Client: The target is a bacterial protein containing a transcriptional coactivator p15 (PC4) C-terminal domain, and this sequence may be just one domain of it: MDSFKRNATEEVRATLRTYRGRQYMDLRIYYLDDAGEYKPTKKGINLSVELLGELTRVVGNLAKAVEAEQAAAAAGPAAEGGGPPAAK

The starting design is an 83-residue minibinder: SRERRRLERRVRRLYRRFRREVDREAARAGPRAERIAAEAHELSDVIFREQFKQGPEEAIGALEFLKDMFPDIFERLAEAERQ

Computed backbone of the complex, before any changes:
Amino acid sequence: MDSFKRNATEEVRATLRTYRGRQYMDLRIYYLDDAGEYKPTKKGINLSVELLGELTRVVGNLAKAVEAEQAAAAAGPAAEGGGPPAAK
Amino acid sequence: SRERRRLERRVRRLYRRFRREVDREAARAGPRAERIAAEAHELSDVIFREQFKQGPEEAIGALEFLKDMFPDIFERLAEAERQ
């Protein structure tokens, strides 16, 4: 499990779950209740890990597009050797 | 059922509104944010479609999650655009 705080009462948790022999990635907002325990909310996604390869490719392409745009901005329009590629 | 199909149409309408809101926020953040938002739409479309296969309630939960996460993304993109 990995997590990060959104604010004083909310936390985003990434967990792996196994259900009937298949693995799922759950990414979900947890809310801190009055007892001091984090409870899951209905705000989240649940994806089979079979899709993770495709999602990793799409996220990777997005990350590369962001890096290219940031590098072009830092270096100025001409320093990247022509035009940067379109974000897609 | 008729009630389920009606709920499904409403959820699709909510997703289209979400996409428009993302585009508006990206436009305010600048041209680089707009190009990145186009890539992010491909990702959110995949997520929404897969959650919608599980049911309209799962799609609503996923949409609400995305709505909570996207404002931080565009704030960061706006900072990068300003240098």
């Amino acid at each position: 499990m990995d997590s990060f705080k959104r604010n004083a009462t909310e936390e985003v948790r990434a967990t792996l779950r196994t259900y009937r022999g298949r693995q799922y990635m759950d990414l979900r907002i947890y809310y801190l209740d009055d007892a001091g325990e984090y409870k899951p909310t209905k705000k989240g996604i649940n994806l089979s890990v079979e899709l993770l390869g495709e999602l990793t490719r799409v996220v990777g392409n997005l990350a590369k597009a962001v890096e290219a745009e940031q590098a072009a901005a830092a270096a100025g329009p001409a320093a990247e050797g022509g035009g940067p590629p379109a974000a897609k | 059922s008729r009630e389920r199909r009606r709920l499904e149409r409403r959820v699709r309408r909510l997703y289209r509104r979400f996409r428009r809101e993302v585009d508006r926020e990206a436009a305010r953040a600048g041209p680089r944010a707009e190009r990145i938002a186009a890539e992010a739409h491909e990702l959110s479309d995949v997520i929404f479609r897969e959650q919608f296969k599980q049911g309209p309630e799962e799609a609503i939960g996923a949409l609400e999650f995305l709505k909570d996460m996207f404002p931080d993304i565009f704030e960061r993109l706006a900072e990068a655009e300003r240098q």

Where does it sit?

Consultant: Its second helix lies along a largely hydrophobic stretch of target helix, including Val58, Val59 and Leu62. Its third helix covers the target's strands around Val12, Leu27 and Ile29, beside the positively charged Arg6 and Lys43. All structures and binding outcomes here are predictions from a modeled interface, not measurements.

Client: Taking that as the working design, what about the binder swaps Leu43→Ile and Gln51→Tyr? Leu43 rests on target Val58 and Val59, while Gln51 touches target Ile45 and hydrogen-bonds to the Asn46 backbone.

Consultant: The pair is expected to reduce affinity sharply, and no reliable bound arrangement emerges. Isoleucine branches closer to the backbone, and tyrosine may not reproduce glutamine's hydrogen bond, so either could be responsible.

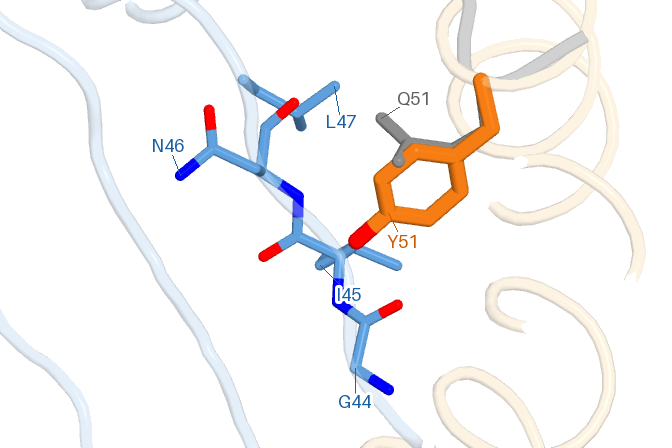
Gln51→Tyr overlaid on the earlier pose near target Ile45 and Asn46, with the old side chain gray, the new one orange and target residues blue. The close-ups each come from a single predicted structure, whose polar contacts are dashed; the text follows the consensus of the predictions, so the two can differ.

Client: How about Glu39→Lys, Gly61→Asp and Asp68→Met? Glu39 touches target Leu62, Gly61 shares a backbone hydrogen bond with target Gly44, and Asp68 forms salt bridges with target Arg6 and Lys43.

Consultant: Affinity is expected to stay about the same, so the working design stands. Lys39 adds target Ala65, and Asp61 meets target Lys42, but binder positions 61 and 62 lose their bonds to target Gly44. Met68 keeps the packing without the salt bridges. Gains and losses may cancel.

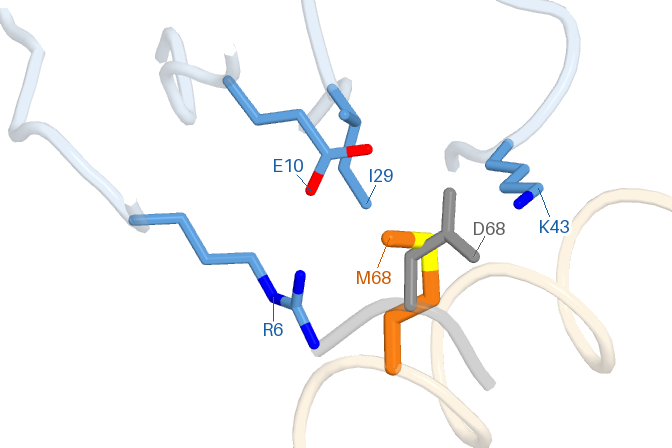
Asp68→Met beside target Arg6, Ile29 and Lys43.

Client: And Ile36→Val with Gly61→Asn? Ile36 lies against target Leu62 and Val66, and Gly61 has that backbone bond to target Gly44.

Consultant: This variant is expected to enhance affinity and becomes the working design. Val36 contacts target Ala65, Val66 and Glu69, while Asn61 trades the bond for packing against target Lys42. The smaller valine may let the helices settle together, though neither swap can be credited alone.

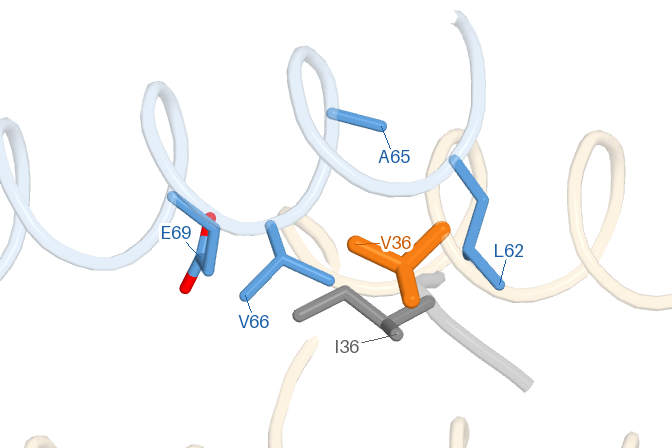
Ile36→Val among target Leu62, Ala65, Val66 and Glu69.

Client: What does Glu39→Ala do? That glutamate now touches target Asn61 and Leu62.

Consultant: Little change in affinity is expected, and the swap is not kept. Ala39 still reaches target Leu62, suggesting that the glutamate's length and charge are dispensable.

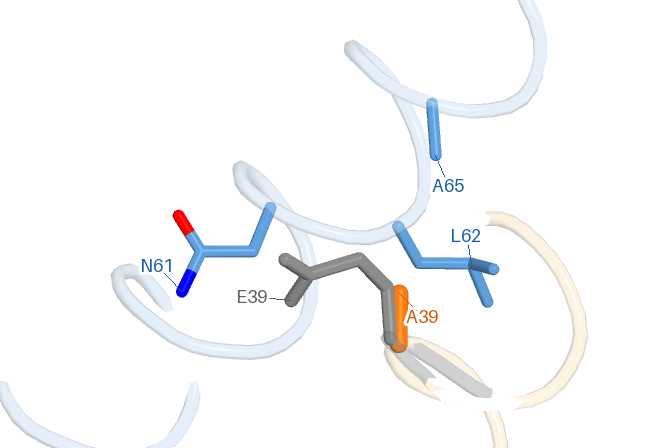
Glu39→Ala facing target Asn61, Leu62 and Ala65.

Client: Consider Gln51→His, Leu77→Lys and Glu81→Ile. Gln51 bonds to the target's Asn46 backbone, Leu77 grazes target Val66, Glu69 and Gln70, and Glu81 just reaches target Ala73.

Consultant: Together they are expected to reduce affinity greatly, with no dependable placement of the binder. Both variants replacing Gln51 fare badly, which suggests its amide matters, but each carries other swaps. Putting a charge in place of Leu77 could also hurt.

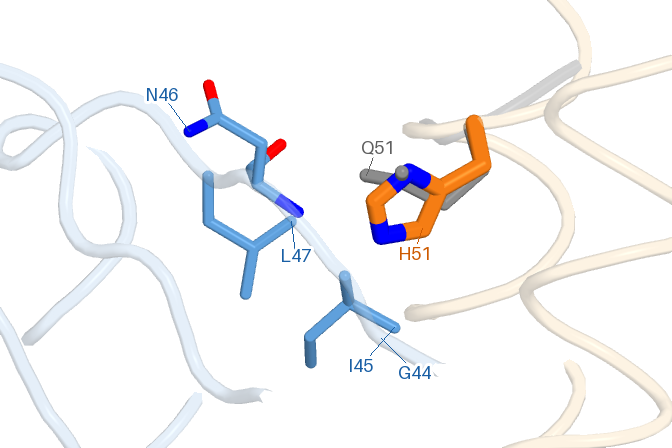
Gln51→His superimposed on the earlier pose, by target Ile45 and Asn46.

Client: What of Asp68→Asn, Ala80→Ile and Glu81→Trp? Asp68 pairs with target Arg6 and Lys43, and the other two brush target Ala73.

Consultant: Predicted affinity holds roughly level, so none is adopted. Asn68 loses the salt bridges but hydrogen-bonds to target Arg6, Ile80 meets target Gln70, and Trp81 skims target Glu69. A neutral amide may partly stand in for the charge.

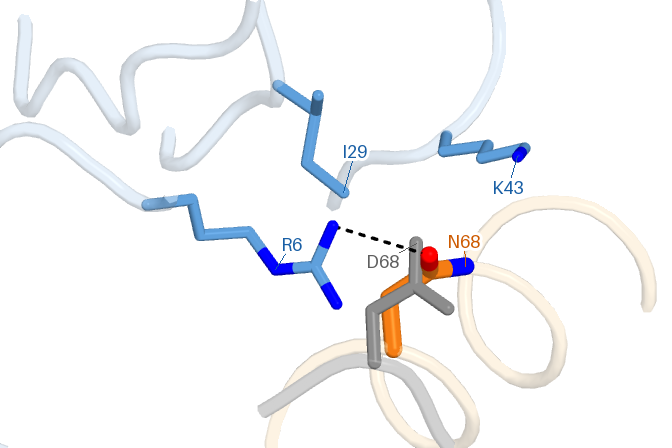
Asp68→Asn with target Arg6, Ile29 and Lys43.

Client: And Glu39→Ser with Glu81→Arg? Glu39 contacts target Asn61 and Leu62, while Glu81 is at the edge of target Ala73.

Consultant: They are expected to leave affinity much as it is, and the working design stays. Ser39 retains target Leu62, and Arg81 forms a salt bridge with target Glu69. Such a peripheral pair may earn little because water competes for both charges.

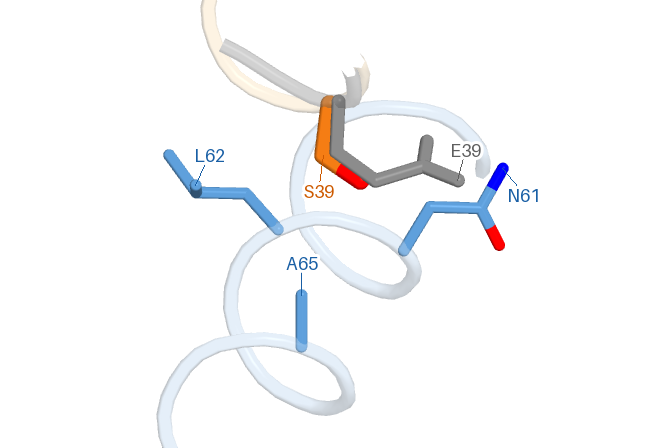
Glu39→Ser near target Asn61, Leu62 and Ala65.

Client: What about Glu81→Pro alone, given that faint contact with target Ala73?

Consultant: No real shift in affinity is expected, and it is not carried forward. Pro81 makes no lasting target contact. Proline disrupts helices, but this close to the chain's end there is probably little to disturb.

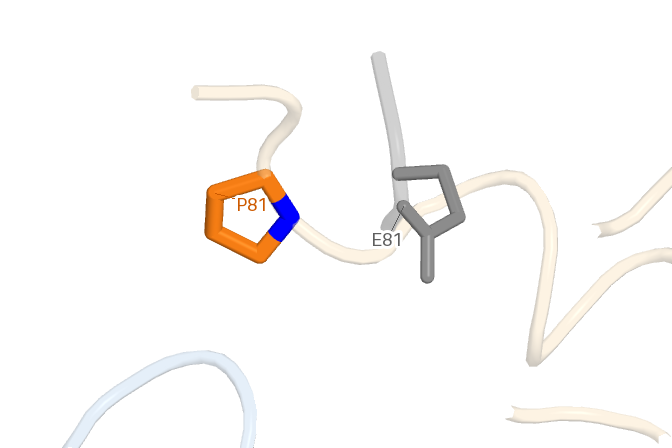
Glu81→Pro with the old binder overlaid on the new pose and no target residue near enough to draw.

Client: How do Arg35→Ala, Val36→Arg and Glu39→Trp fare? Arg35 grazes target Ala65, Val36 sits against target Ala65, Val66 and Glu69, and Glu39 against target Asn61 and Leu62.

Consultant: This combination is expected to reduce affinity severely. The binder's position is too uncertain to assign contacts. Bulky arginine and tryptophan may crowd the closely paired helices, though their effects cannot be separated.

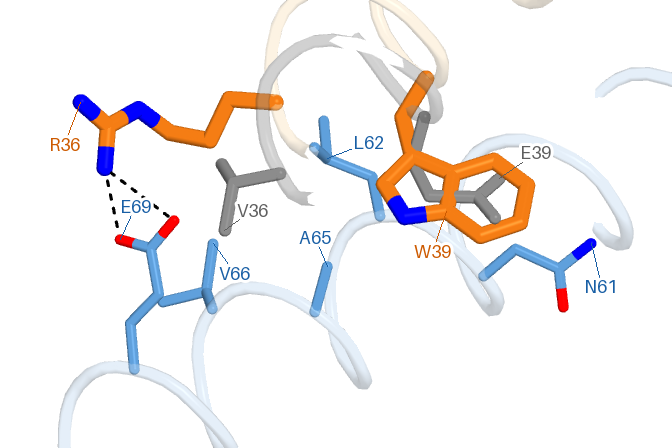
Glu39→Trp and Val36→Arg with target Asn61, Leu62, Ala65, Val66 and Glu69.

Client: What about Asn61→Arg with Met69→Ile? Binder Asn61 leans on target Lys42, and Met69 lightly touches target Phe4 and Val12.

Consultant: That is expected to reduce affinity, so it is set aside. Arg61 only brushes target Lys42 and Gly44, and Ile69 has no stable target contact. Repulsion between arginine and lysine is plausible, but this pair cannot establish it.

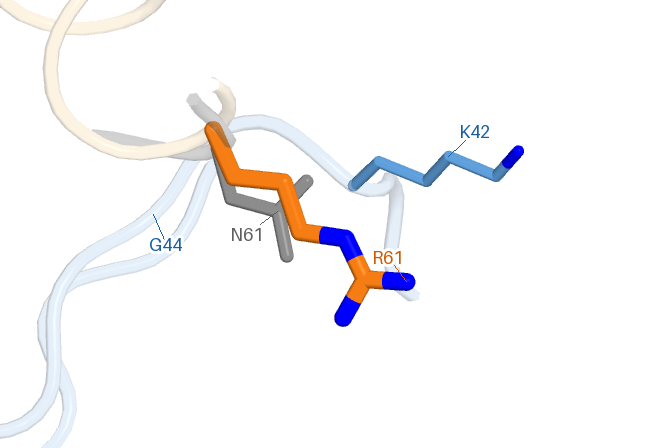
Asn61→Arg beside target Lys42 and Gly44.

Client: Take Leu43→Ser, Gln54→Leu and Phe65→Met. Leu43 covers target Val58 and Val59, Gln54 hydrogen-bonds to the target's Asn46 backbone, and Phe65 spans target Leu27, Ile29, Lys43 and Gly44.

Consultant: These are expected to reduce affinity by a wide margin, leaving no trustworthy model of the complex. Any could contribute: serine gives up hydrophobic bulk, leucine's side chain cannot hydrogen-bond, and methionine lacks the broad ring that covers the strands.

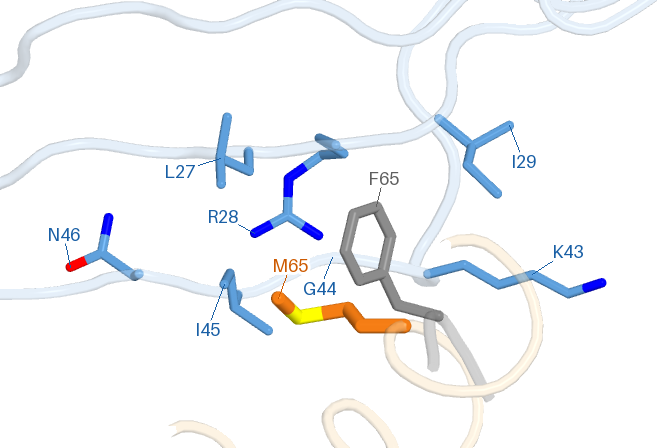
Phe65→Met placed on the earlier pose, near target Leu27, Ile29, Lys43 and Gly44.

Client: And Leu43→Lys by itself, at that contact with target Val58 and Val59?

Consultant: This single swap is expected to reduce affinity drastically, and the binder finds no convincing position. That isolates position 43 as sensitive. The likely cause is the cost of burying a charge against valines, which offer it no partner.

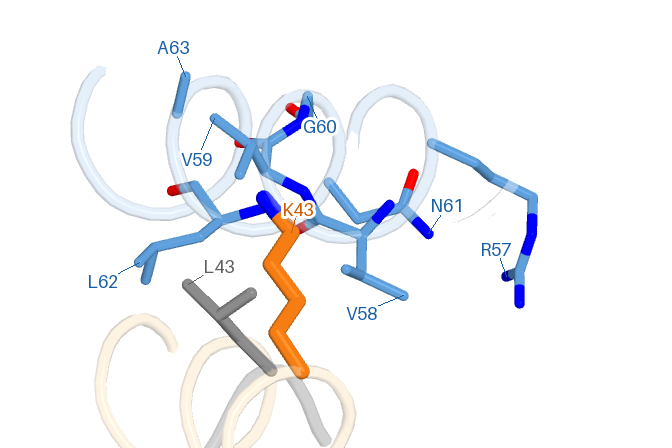
Leu43→Lys overlaid on the earlier pose, by target Val58, Val59 and Leu62.

Client: What happens with Asn61→Arg alone, where the asparagine touches target Lys42?

Consultant: It is expected to reduce affinity even with binder Met69 intact. Arg61 makes only glancing contact with target Lys42, Lys43 and Gly44. A long, positive side chain seems poorly suited to this lysine-bearing loop.

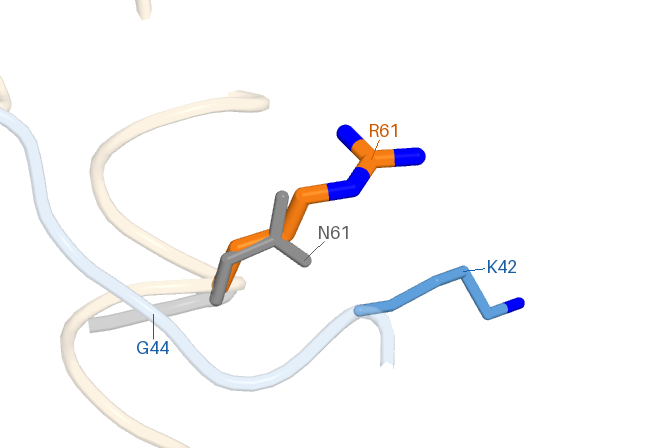
Asn61→Arg near target Lys42 and Gly44.

Client: How about Glu50→Leu, Asn61→Ser and Met69→Ile? Glu50 rests on target Leu47 and Leu51, Asn61 on target Lys42, and Met69 skims target Phe4 and Val12.

Consultant: Expected affinity is essentially unchanged, so the working design remains. Leu50 keeps the same partners, Ser61 hydrogen-bonds to the backbone of target Lys42 and Gly44, and Ile69 grazes target Arg6, Val12 and Ile29. The loop appears to accommodate a small polar neighbor.

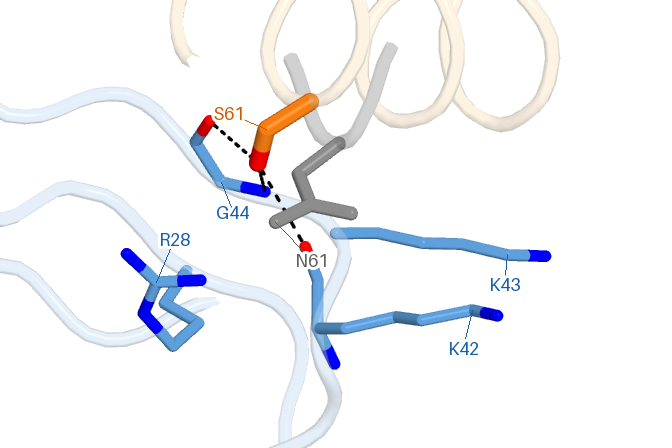
Asn61→Ser with target Arg28, Lys42, Lys43 and Gly44.

Client: And Arg35→Trp with Val36→Met? Arg35 just reaches target Ala65, while Val36 contacts target Ala65, Val66 and Glu69.

Consultant: The variant is expected to reduce affinity steeply, with no credible bound structure. Like the earlier arginine, methionine lengthens binder position 36, so crowding is a reasonable guess. However, both variants also replace Arg35.

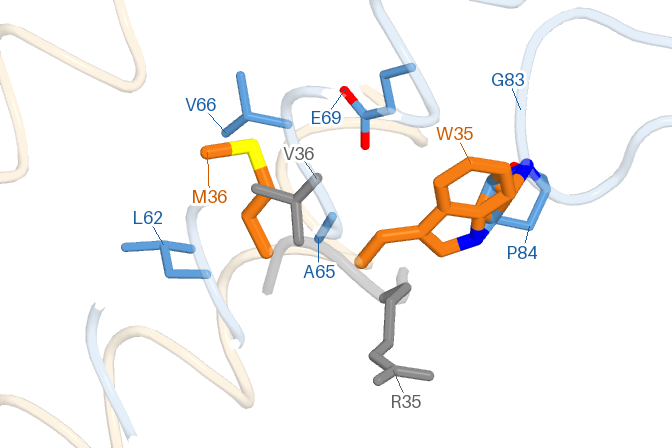
Val36→Met and Arg35→Trp near target Leu62, Ala65, Val66 and Glu69.

Client: What about Glu64→Leu? The glutamate lies against target Lys43.

Consultant: This swap is expected to enhance affinity, and it joins the working design. Leu64 touches the same lysine. The glutamate has no modeled salt bridge there, so leucine may better match the hydrocarbon part of lysine's side chain. Contacts also shift elsewhere: binder Arg35 gains packing with target Glu69, while binder Asp68 loses its salt bridge to target Arg6.

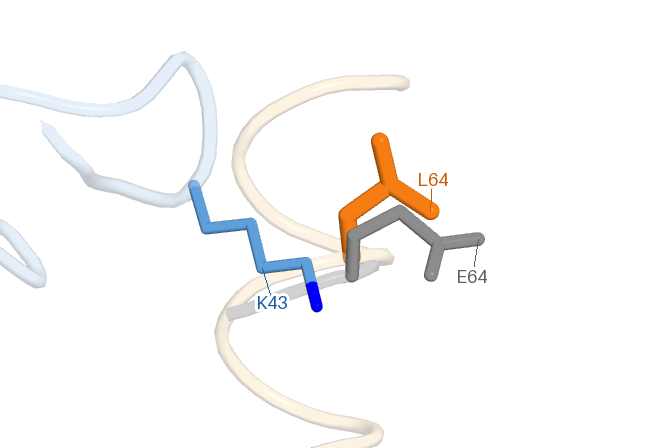
Glu64→Leu beside target Lys43.

Client: And Glu42→Asp, Asp45→Arg and Pro71→Ala? Glu42 forms a salt bridge with target Arg57 and touches target Val58. The others have no consistent target contact.

Consultant: The trio is expected to enhance affinity and is carried forward. None of the new residues steadily touches the target, so direct contacts do not explain it. Elsewhere, binder Val36 regains target Val66 and Phe65 adds target Val12 and Arg28, while Arg35 lets go of target Glu69. Removing proline may steady the third helix, but no variant isolates that swap.

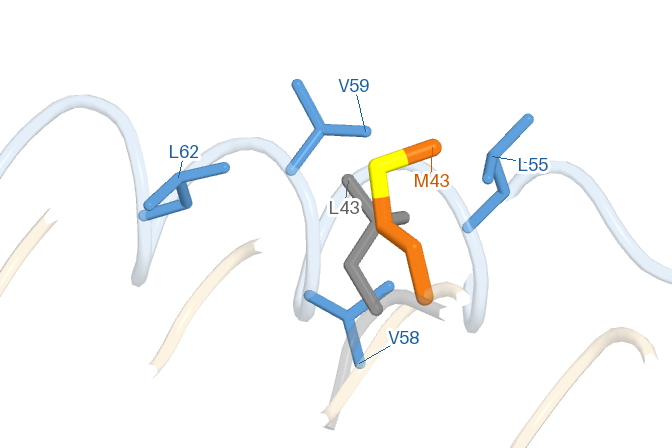
Leu43→Met overlaid on the earlier pose, near target Leu55, Val58, Val59 and Leu62.

Client: One variant comes just before that trio, made on the working design as it stands after Glu64→Leu: Leu43→Met with Arg76→Pro. Leu43 sits on target Val58 and Val59, and Arg76 brushes target Gln70. How does it compare?

Consultant: It is expected to reduce affinity heavily, with no reliable placement, and neither swap is kept. Methionine may fit the valines poorly, or proline may break the third helix. The trio is therefore made on a design that retains Leu43 and Arg76.

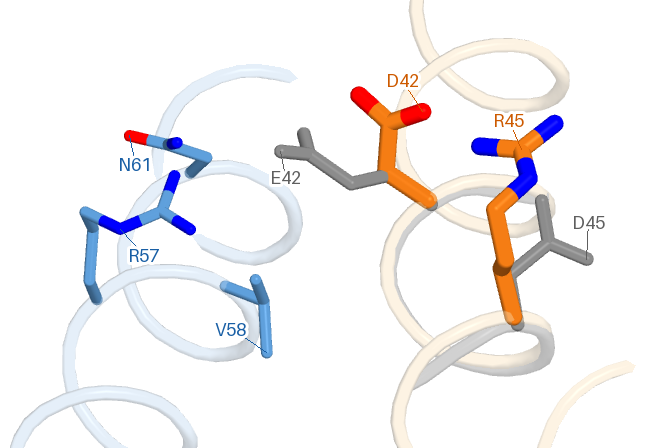
Glu42→Asp and Asp45→Arg with target Arg57, Val58 and Asn61.

Client: Which design comes out best overall?

Consultant: The one carrying Ile36→Val, Glu42→Asp, Asp45→Arg, Gly61→Asn, Glu64→Leu and Pro71→Ala. Together these are expected to enhance affinity greatly over the start, and the interface is predicted with confidence. Its sequence is: SRERRRLERRVRRLYRRFRREVDREAARAGPRAERVAAEAHDLSRVIFREQFKQGPEEAINALLFLKDMFADIFERLAEAERQ

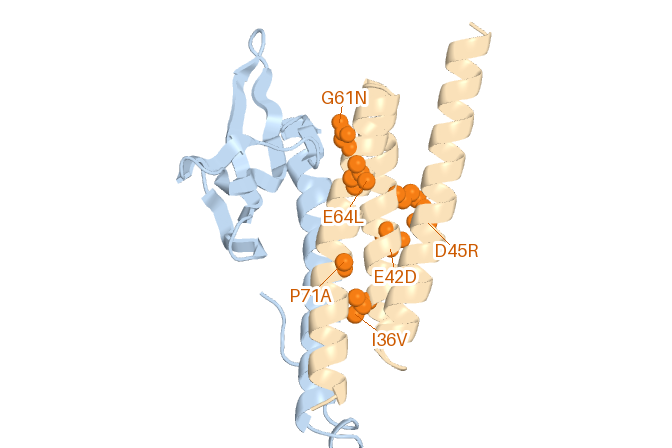
The whole final complex, with the target pale blue, the binder pale orange and side chains that differ from the start as orange spheres.

Client: So what does this target want from a binder?

Consultant: The predictions favor hydrophobic contact on both its helix and its strands. Binder Leu43 on target Val58 and Val59 has the clearest support, joined by compact Val36 against target Ala65 and Val66 and aromatic Phe65 over the strands. Binder Gln51 and Gln54 supply amides to the target's Asn46 backbone. Apart from Leu43, the evidence for these comes from combined swaps.

By the target's lysine loop, the predictions favor a small polar residue at binder position 61 and leucine at 64. Binder Asp68 and Asp72 pair with target Arg6, although the charge at 68 appears replaceable, and positions 39 and 81 accept several substitutes. The models argue against lysine at 43 and arginine at 61 and, less certainly, against long side chains at 36, replacing either glutamine, or proline well inside the third helix.